Engineer: A glycine lies exposed on a helix at the center of this site, with no side chain to stand between it and a binder. The target is archaeal ribonuclease P protein component 2, part of the enzyme that trims precursor tRNA.

Its sequence is: MVKAHAPKRRYVMFEVLGNEFSEEELKNGIYAEALKFFGEYGSSFVQLKLVEYNAAEKRGILRCARDKIEDVLGFLALVEELNGKKARLLAKRTSGTINKLKEKEATDRNASPSSNTQESTSPP

The starting design, a 64-residue minibinder, is: GSSEEAALAAEEADLEQLEKEAKGLSEKEAIVKQLEIVLKKMKDKKSPEYIKIYNYYKKLSAEL

This is the structural model for those sequences.
């Protein structure tokens, strides 16, 4: 088997602390902050995408290029506001696939008292 | 493959360890620990991204 011919990706699960956001507000805010941090040139290599966001749980999934995962983790830690509203973005887990992220989260949810909320959302 | 799988496992282990160490820490302290892990793992310490992250880390650490 030759090495993979498609770009490898990384997925980051994160929590939002502070203010509340709709999915659209969060997406636009994250993309605006990422553009400020990476610039147009850097953004072309990071390939950041908000894959999903559960506003009730304040938890989402970002995708990026594999070789930019550390840059993304640092970027998330630097964010102090989104759309002028105070917020922090705390990375919780990384994985090469969304399925592995969701498997680990399902296990963690079973340990939580309020774990019955379902979020079977499709990726964008 | 197996070096790619090892790198992914290391990334996951670092975040899991951070979550354990952040238990009971203030939000700012947890962020500083995350930045330490990130800066340690970044390979290009001359990149604009590294410099921005490092400068923020210094600023935030000084506020503790």
């Amino acid at each position: 088997m030759v090495k993979a011919h498609a770009p490898k990706r990384r997925y980051v699960m994160f929590e939002v602390l502070g203010n509340e956001f709709s999915e659209e507000e969060l997406k636009n805010g994250i993309y605006a902050e990422a553009l400020k941090f990476f610039g147009e040139y850097g953004s072309s290599f990071v390939q950041l995408k908000l894959v999903e966001y559960n506003a009730a749980e304040k938890r989402g999934i970002l995708r990026c290029a594999r070789d930019k995962i550390e840059d993304v983790l640092g970027f998330l830690a630097l964010v102090e506001e989104l759309n002028g509203k105070k917020a922090r973005l705390l990375a919780k887990r990384t994985s090469g696939t969304i399925n592995k992220l969701k498997e680990k989260e399902a296990t963690d949810r079973n340990a939580s008292p309020s774990s019955n909320t379902q979020e079977s959302t499709s990726p964008p | 493959g197996s070096s790619e799988e090892a790198a992914l496992a290391a990334e996951e282990a670092d975040l899991e360890q951070l979550e354990k160490e952040a238990k009971g820490l203030s939000e700012k302290e947890a962020i500083v620990k995350q930045l330490e892990i990130v800066l340690k793992k970044m390979k290009d310490k001359k990149s604009p991204e590294y410099i921005k992250i490092y400068n923020y880390y210094k600023k935030l650490s000084a506020e503790l």

How do they meet?

Analyst: Every structure and binding outcome here is a prediction drawn from a modeled interface, not a measurement. Binder helices 2 and 3 cover that glycine, G74, and the target's nonpolar F37, L73, A77 and L78, beside its acidic E70 and D71. Helix 1 faces the target's basic R10, R66, K92 and R93.

Engineer: Taking the start as the working design, what do the binder mutations E12L+Y56K do?

Analyst: Predicted binding is greatly reduced. In helix 1, L12 gains packing on target R93. In helix 3, K56 still touches target L78, but trades tyrosine's hydrogen bonds to E80 and R88 for a salt bridge with E80, possibly a poor exchange.

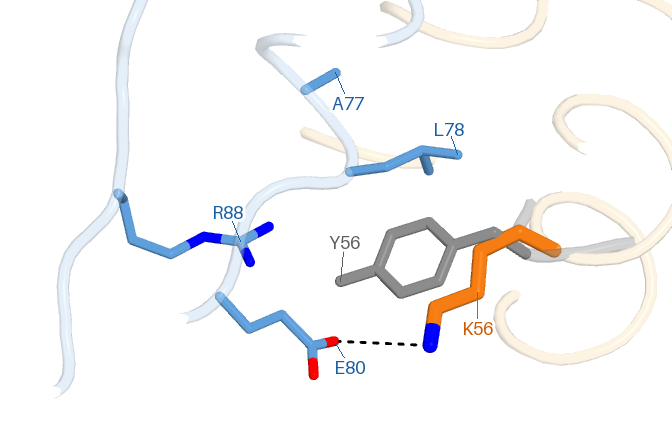
Y56K is shown near target A77, L78, E80 and R88, with the old side chain gray, the new one orange and target residues blue. Throughout, dashed lines are the polar contacts of just the one model drawn; the text follows the consensus of the predictions, so the two can differ.

Engineer: What about E4D+N-capable asparagine at position 42, that is, E4D+M42N?

Analyst: Computed binding goes up, and this becomes the working design. The shorter D4 in helix 1 gives up target K8 but forms salt bridges with both R10 and R66. In the loop after helix 2, N42 rests against target E70 and hydrogen-bonds to D71, which methionine only touched. Either mutation could be responsible.

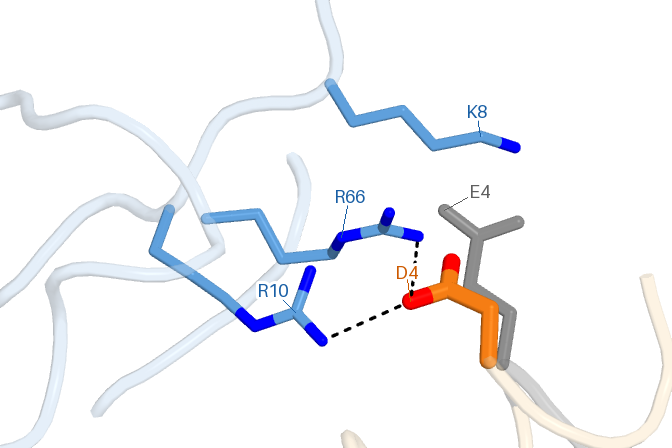
E4D is shown with target K8, R10 and R66.

Engineer: How does E12W+I31W fare?

Analyst: It is expected to hurt badly. Binder position 12 leaves target T94 and K104 for E70 and L73, while position 31, in helix 2, moves from A77 to R88 and L90. The binder shifts and its D4 loses both salt bridges, suggesting that the two bulky rings do not fit the original arrangement.

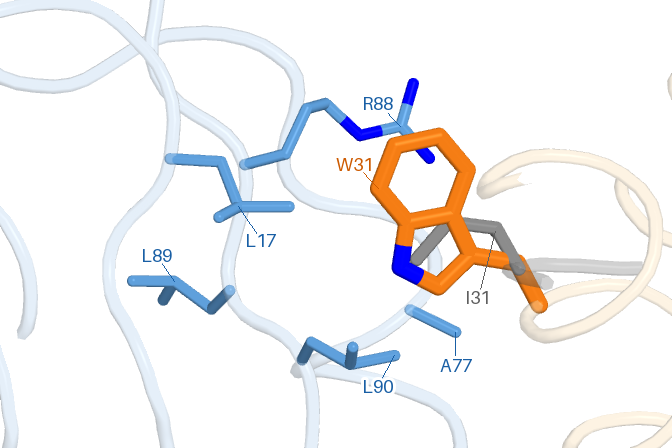
I31W is shown with target L17, A77, R88, L89 and L90.

Engineer: And I31D+I53R?

Analyst: Predicted binding falls steeply, with no reliable placement of the binder. In the working design, I31 touches target A77, and I53 in helix 3 covers F37, G74 and L78. Burying charges against this nonpolar surface is probably costly.

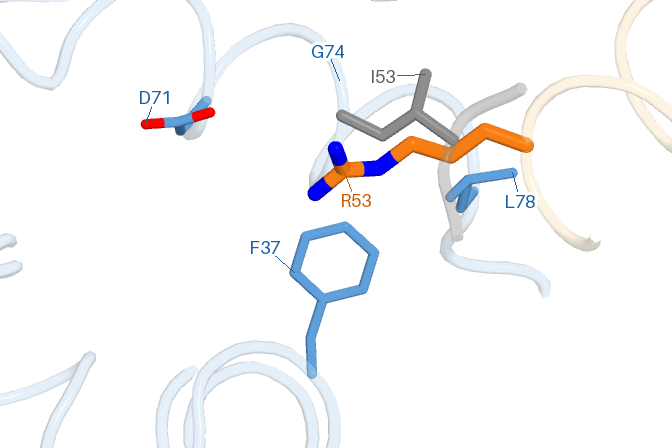
I53R is shown with target F37, D71, G74 and L78.

Engineer: What happens with Q34H+E49Q?

Analyst: Computed binding goes down. Q34 in helix 2 hydrogen-bonds to the target backbone at L73 and A91, which histidine only grazes. In helix 3, Q49 removes a like-charge pairing with target D71 and bonds to the backbone of F37, but that apparently fails to compensate.

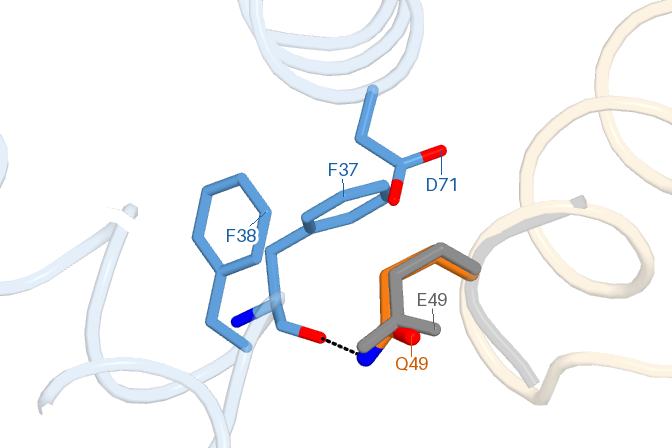
E49Q is shown with target F37, F38 and D71.

Engineer: What does L35F+I53A give?

Analyst: A large drop in predicted binding, and the complex cannot be modeled with confidence. Phenylalanine may crowd the spot where binder L35 meets target A77, while alanine may be too short to cover F37, G74 and L78. This variant cannot separate the two.

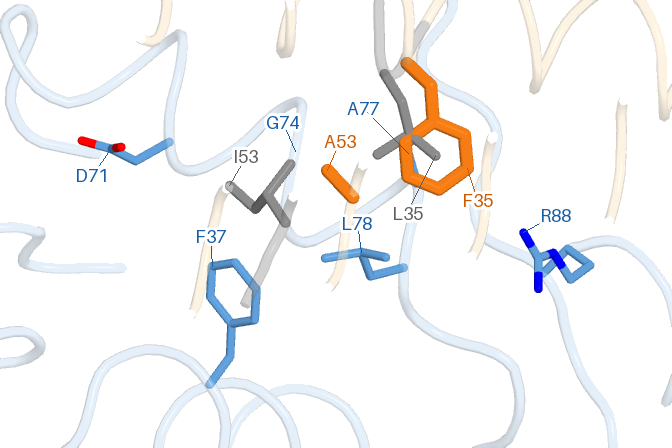
I53A and L35F are shown with target F37, D71, G74, A77, L78 and R88.

Engineer: How about E11K+Y56F?

Analyst: Predicted binding is sharply reduced. Reversing the charge at binder position 11 switches its salt bridge from target R10 to E70, and binder D4 also loses R10. F56 still lies against target L78 and E80 but lacks the hydroxyl that bonded to E80 and R88. Both losses plausibly matter.

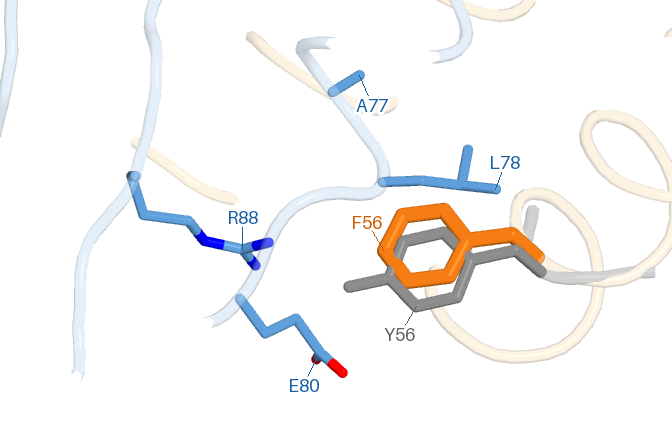
Y56F is shown with target A77, L78, E80 and R88.

Engineer: And I31E+K52I?

Analyst: Computed binding goes far down, leaving no trustworthy bound structure. Glutamate puts a charge where binder I31 met target A77, and isoleucine cannot supply the side-chain hydrogen bond from binder K52 to the backbone of target F37. Either could explain it.

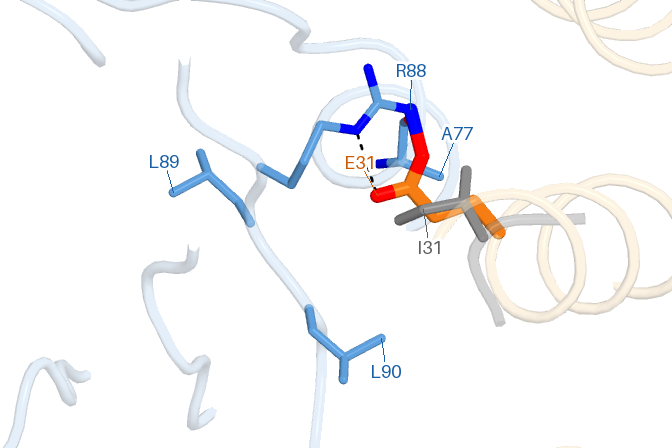
I31E is shown with target A77, R88, L89 and L90.

Engineer: What comes of E12H+E19W?

Analyst: The pair is expected to hurt severely, and the binder's position becomes uncertain. These helix 1 glutamates form salt bridges in the working design, E12 with target K104 and E19 with K92 and R93. Removing both likely spoils the charge match.

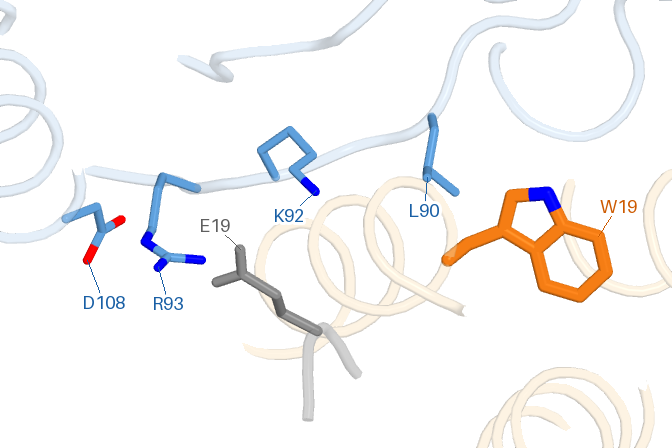
E19W, laid onto the earlier design's pose, is shown with target L90, K92, R93 and D108.

Engineer: What about D4L+V38A?

Analyst: Predicted binding is improved, so both mutations join the working design. L4 only brushes target R66, surrendering aspartate's salt bridges. In helix 2, A38 keeps target L73 but no longer reaches G74. Lost contacts do not explain a gain, though a smaller side chain might let the helices settle closer.

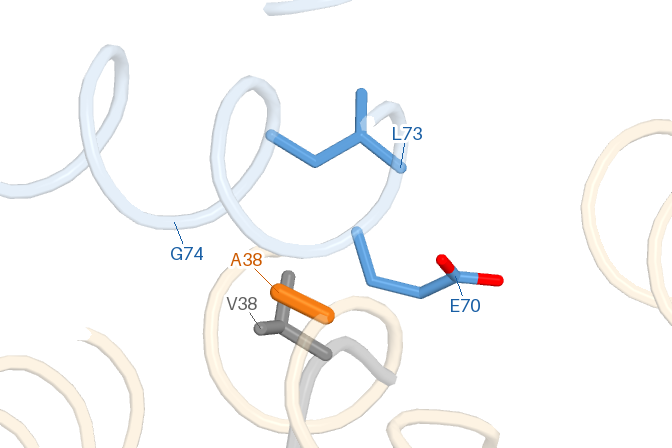
V38A is shown with target E70, L73 and G74.

Engineer: How does A38V+D44N compare?

Analyst: Computed binding drops a long way. Valine again touches target G74, while binder L15 loses A91 and R93. Binder loop position 44 makes no lasting contact in either form, so the size of residue 38 is the likelier cause, although the lost charge could contribute.

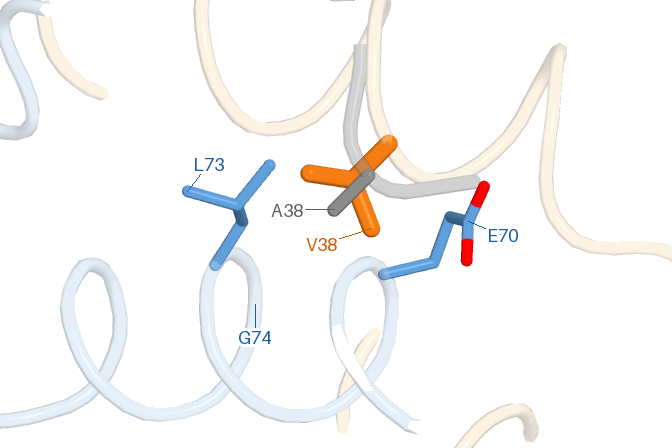
A38V is shown with target E70, L73 and G74.

Engineer: And L4E+E12T?

Analyst: Predicted binding is reduced. E4 makes salt bridges with target R10 and R66 that leucine could not, but T12 loses glutamate's bridge to R10 and scarcely reaches T94. Charge pairs at the binder's tip seem not to offset the changes farther along the helix.

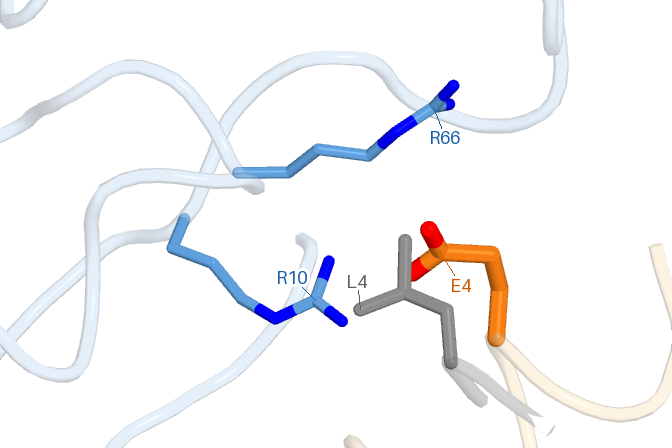
L4E is shown with target R10 and R66.

Engineer: What does L4Y+K52W do?

Analyst: Predicted binding is essentially unchanged, and the working design stays. Y4 gains packing and a backbone hydrogen bond at target R66. W52 keeps target F37 and adds L78, but loses lysine's bond to the F37 backbone. These trades may cancel, or each may matter little.

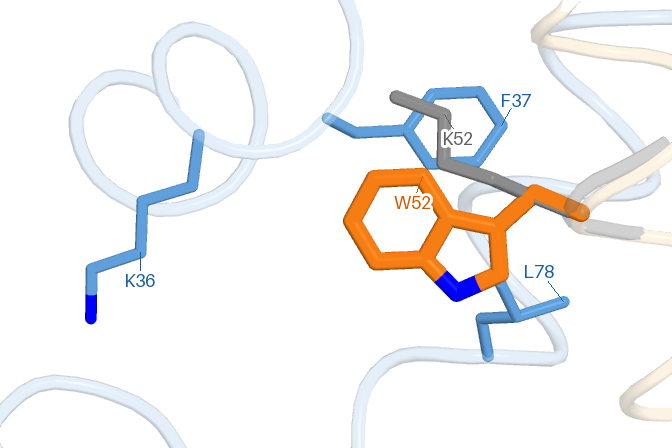
K52W is shown with target K36, F37 and L78.

Engineer: How about E12L+Y56W?

Analyst: Computed binding falls heavily. L12 keeps target T94 but loses the salt bridge to R10. W56 touches target L78 without bonding to E80 or R88, and binder I53 loses L78. A larger ring seems no substitute for tyrosine, though E12L may share the blame.

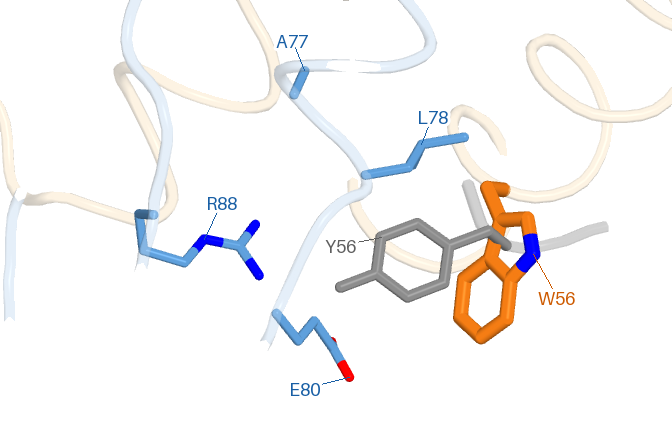
Y56W is shown with target A77, L78, E80 and R88.

Engineer: What happens with L8E+N42M?

Analyst: Computed binding holds about level, and neither mutation is kept. In helix 1, E8 forms salt bridges with target R10 and R66, where leucine only made packing contact. M42 touches target E70 and D71 but forfeits the hydrogen bond to D71, perhaps offsetting any gain.

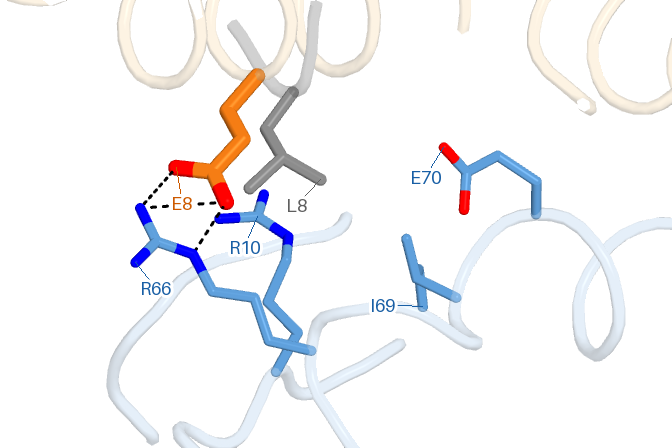
L8E is shown with target R10, R66, I69 and E70.

Engineer: And E11L+K41Y?

Analyst: This pair is expected to help, and it enters the working design. Binder E11 sat near the like-charged target E70, whereas leucine nestles against I69, E70 and L73. Y41 in helix 2 leans on E70 as lysine did, and binder K43 gains a salt bridge there. Replacing repulsion with nonpolar packing is a plausible reason, but neither mutation is tested alone.

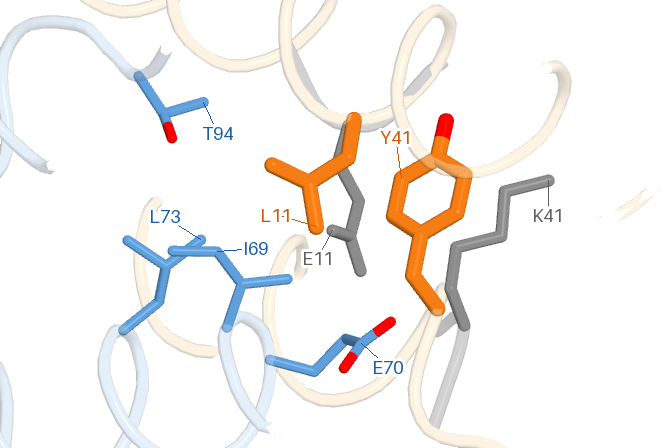
E11L and K41Y are shown with target I69, E70, L73 and T94.

Engineer: What does L8E+E16Q give?

Analyst: No real change in predicted binding, so the working design stands. E8 replaces leucine's contact on target R66 with salt bridges to R10 and R66. Farther along helix 1, Q16 loses glutamate's bridges to target R93 and K104. The exchanges may balance.

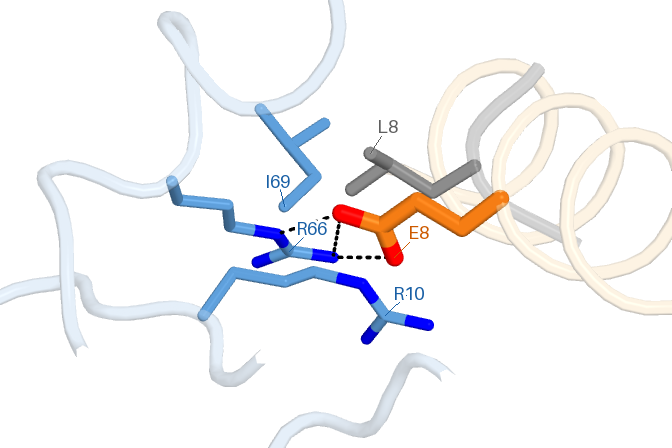
L8E is shown with target R10, R66 and I69.

Engineer: How does A38N+N42Y fare?

Analyst: Computed binding goes down. N38 keeps target L73 and adds hydrogen bonds to the backbone of E70 and G74, while Y42 preserves the bond to D71. However, binder L11 loses target E70, and L15 loses A91 and K92. Extra bulk may be loosening helix 1's fit.

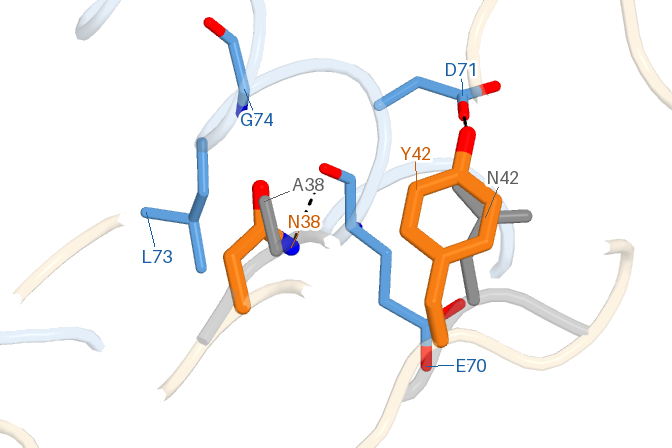
A38N and N42Y are shown with target E70, D71, L73 and G74.

Engineer: Which design is best overall?

Analyst: The one carrying E4L+E11L+V38A+K41Y+M42N relative to the start. Its predicted binding is greatly improved, and its interface is modeled with confidence.

Its sequence is: GSSLEAALAALEADLEQLEKEAKGLSEKEAIVKQLEIALKYNKDKKSPEYIKIYNYYKKLSAEL

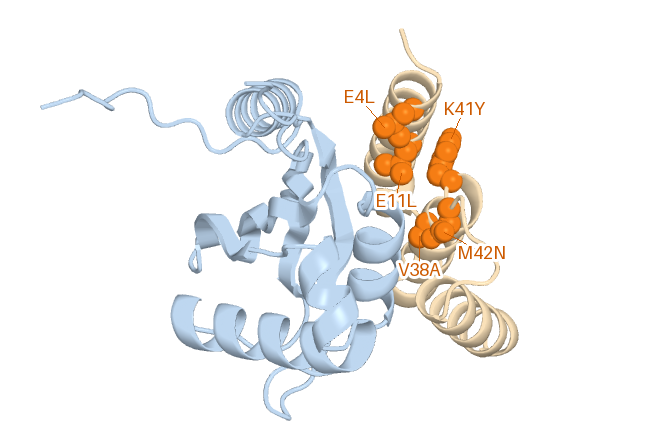
The final complex is shown with the target pale blue, the binder pale orange and side chains that differ from the start as orange spheres.

Engineer: What does this target want from a binder?

Analyst: The mutations come in pairs, so single-position lessons are inferences. The predictions favor a nonpolar center, with binder I31 and L35 on target A77, I53 over F37, G74 and L78, and a small alanine at 38 against L73. Binder L11 and L15 extend that packing to target I69 and the strand from A91 to T94.

Around the center, they favor specific hydrogen bonds: binder Q34 to the target backbone, Y56 to target E80 and R88, and, less strictly, N42 to D71. Glutamates at binder positions 12, 16 and 19 suit the basic region around target R93 and K104. Binder positions 4 and 8 are more permissive, and added salt bridges there bring no dependable gain.

The predictions argue against charge at binder positions 31 or 53, bulk at 31 or 38, shrinking I53, and replacing E12, Q34 or Y56.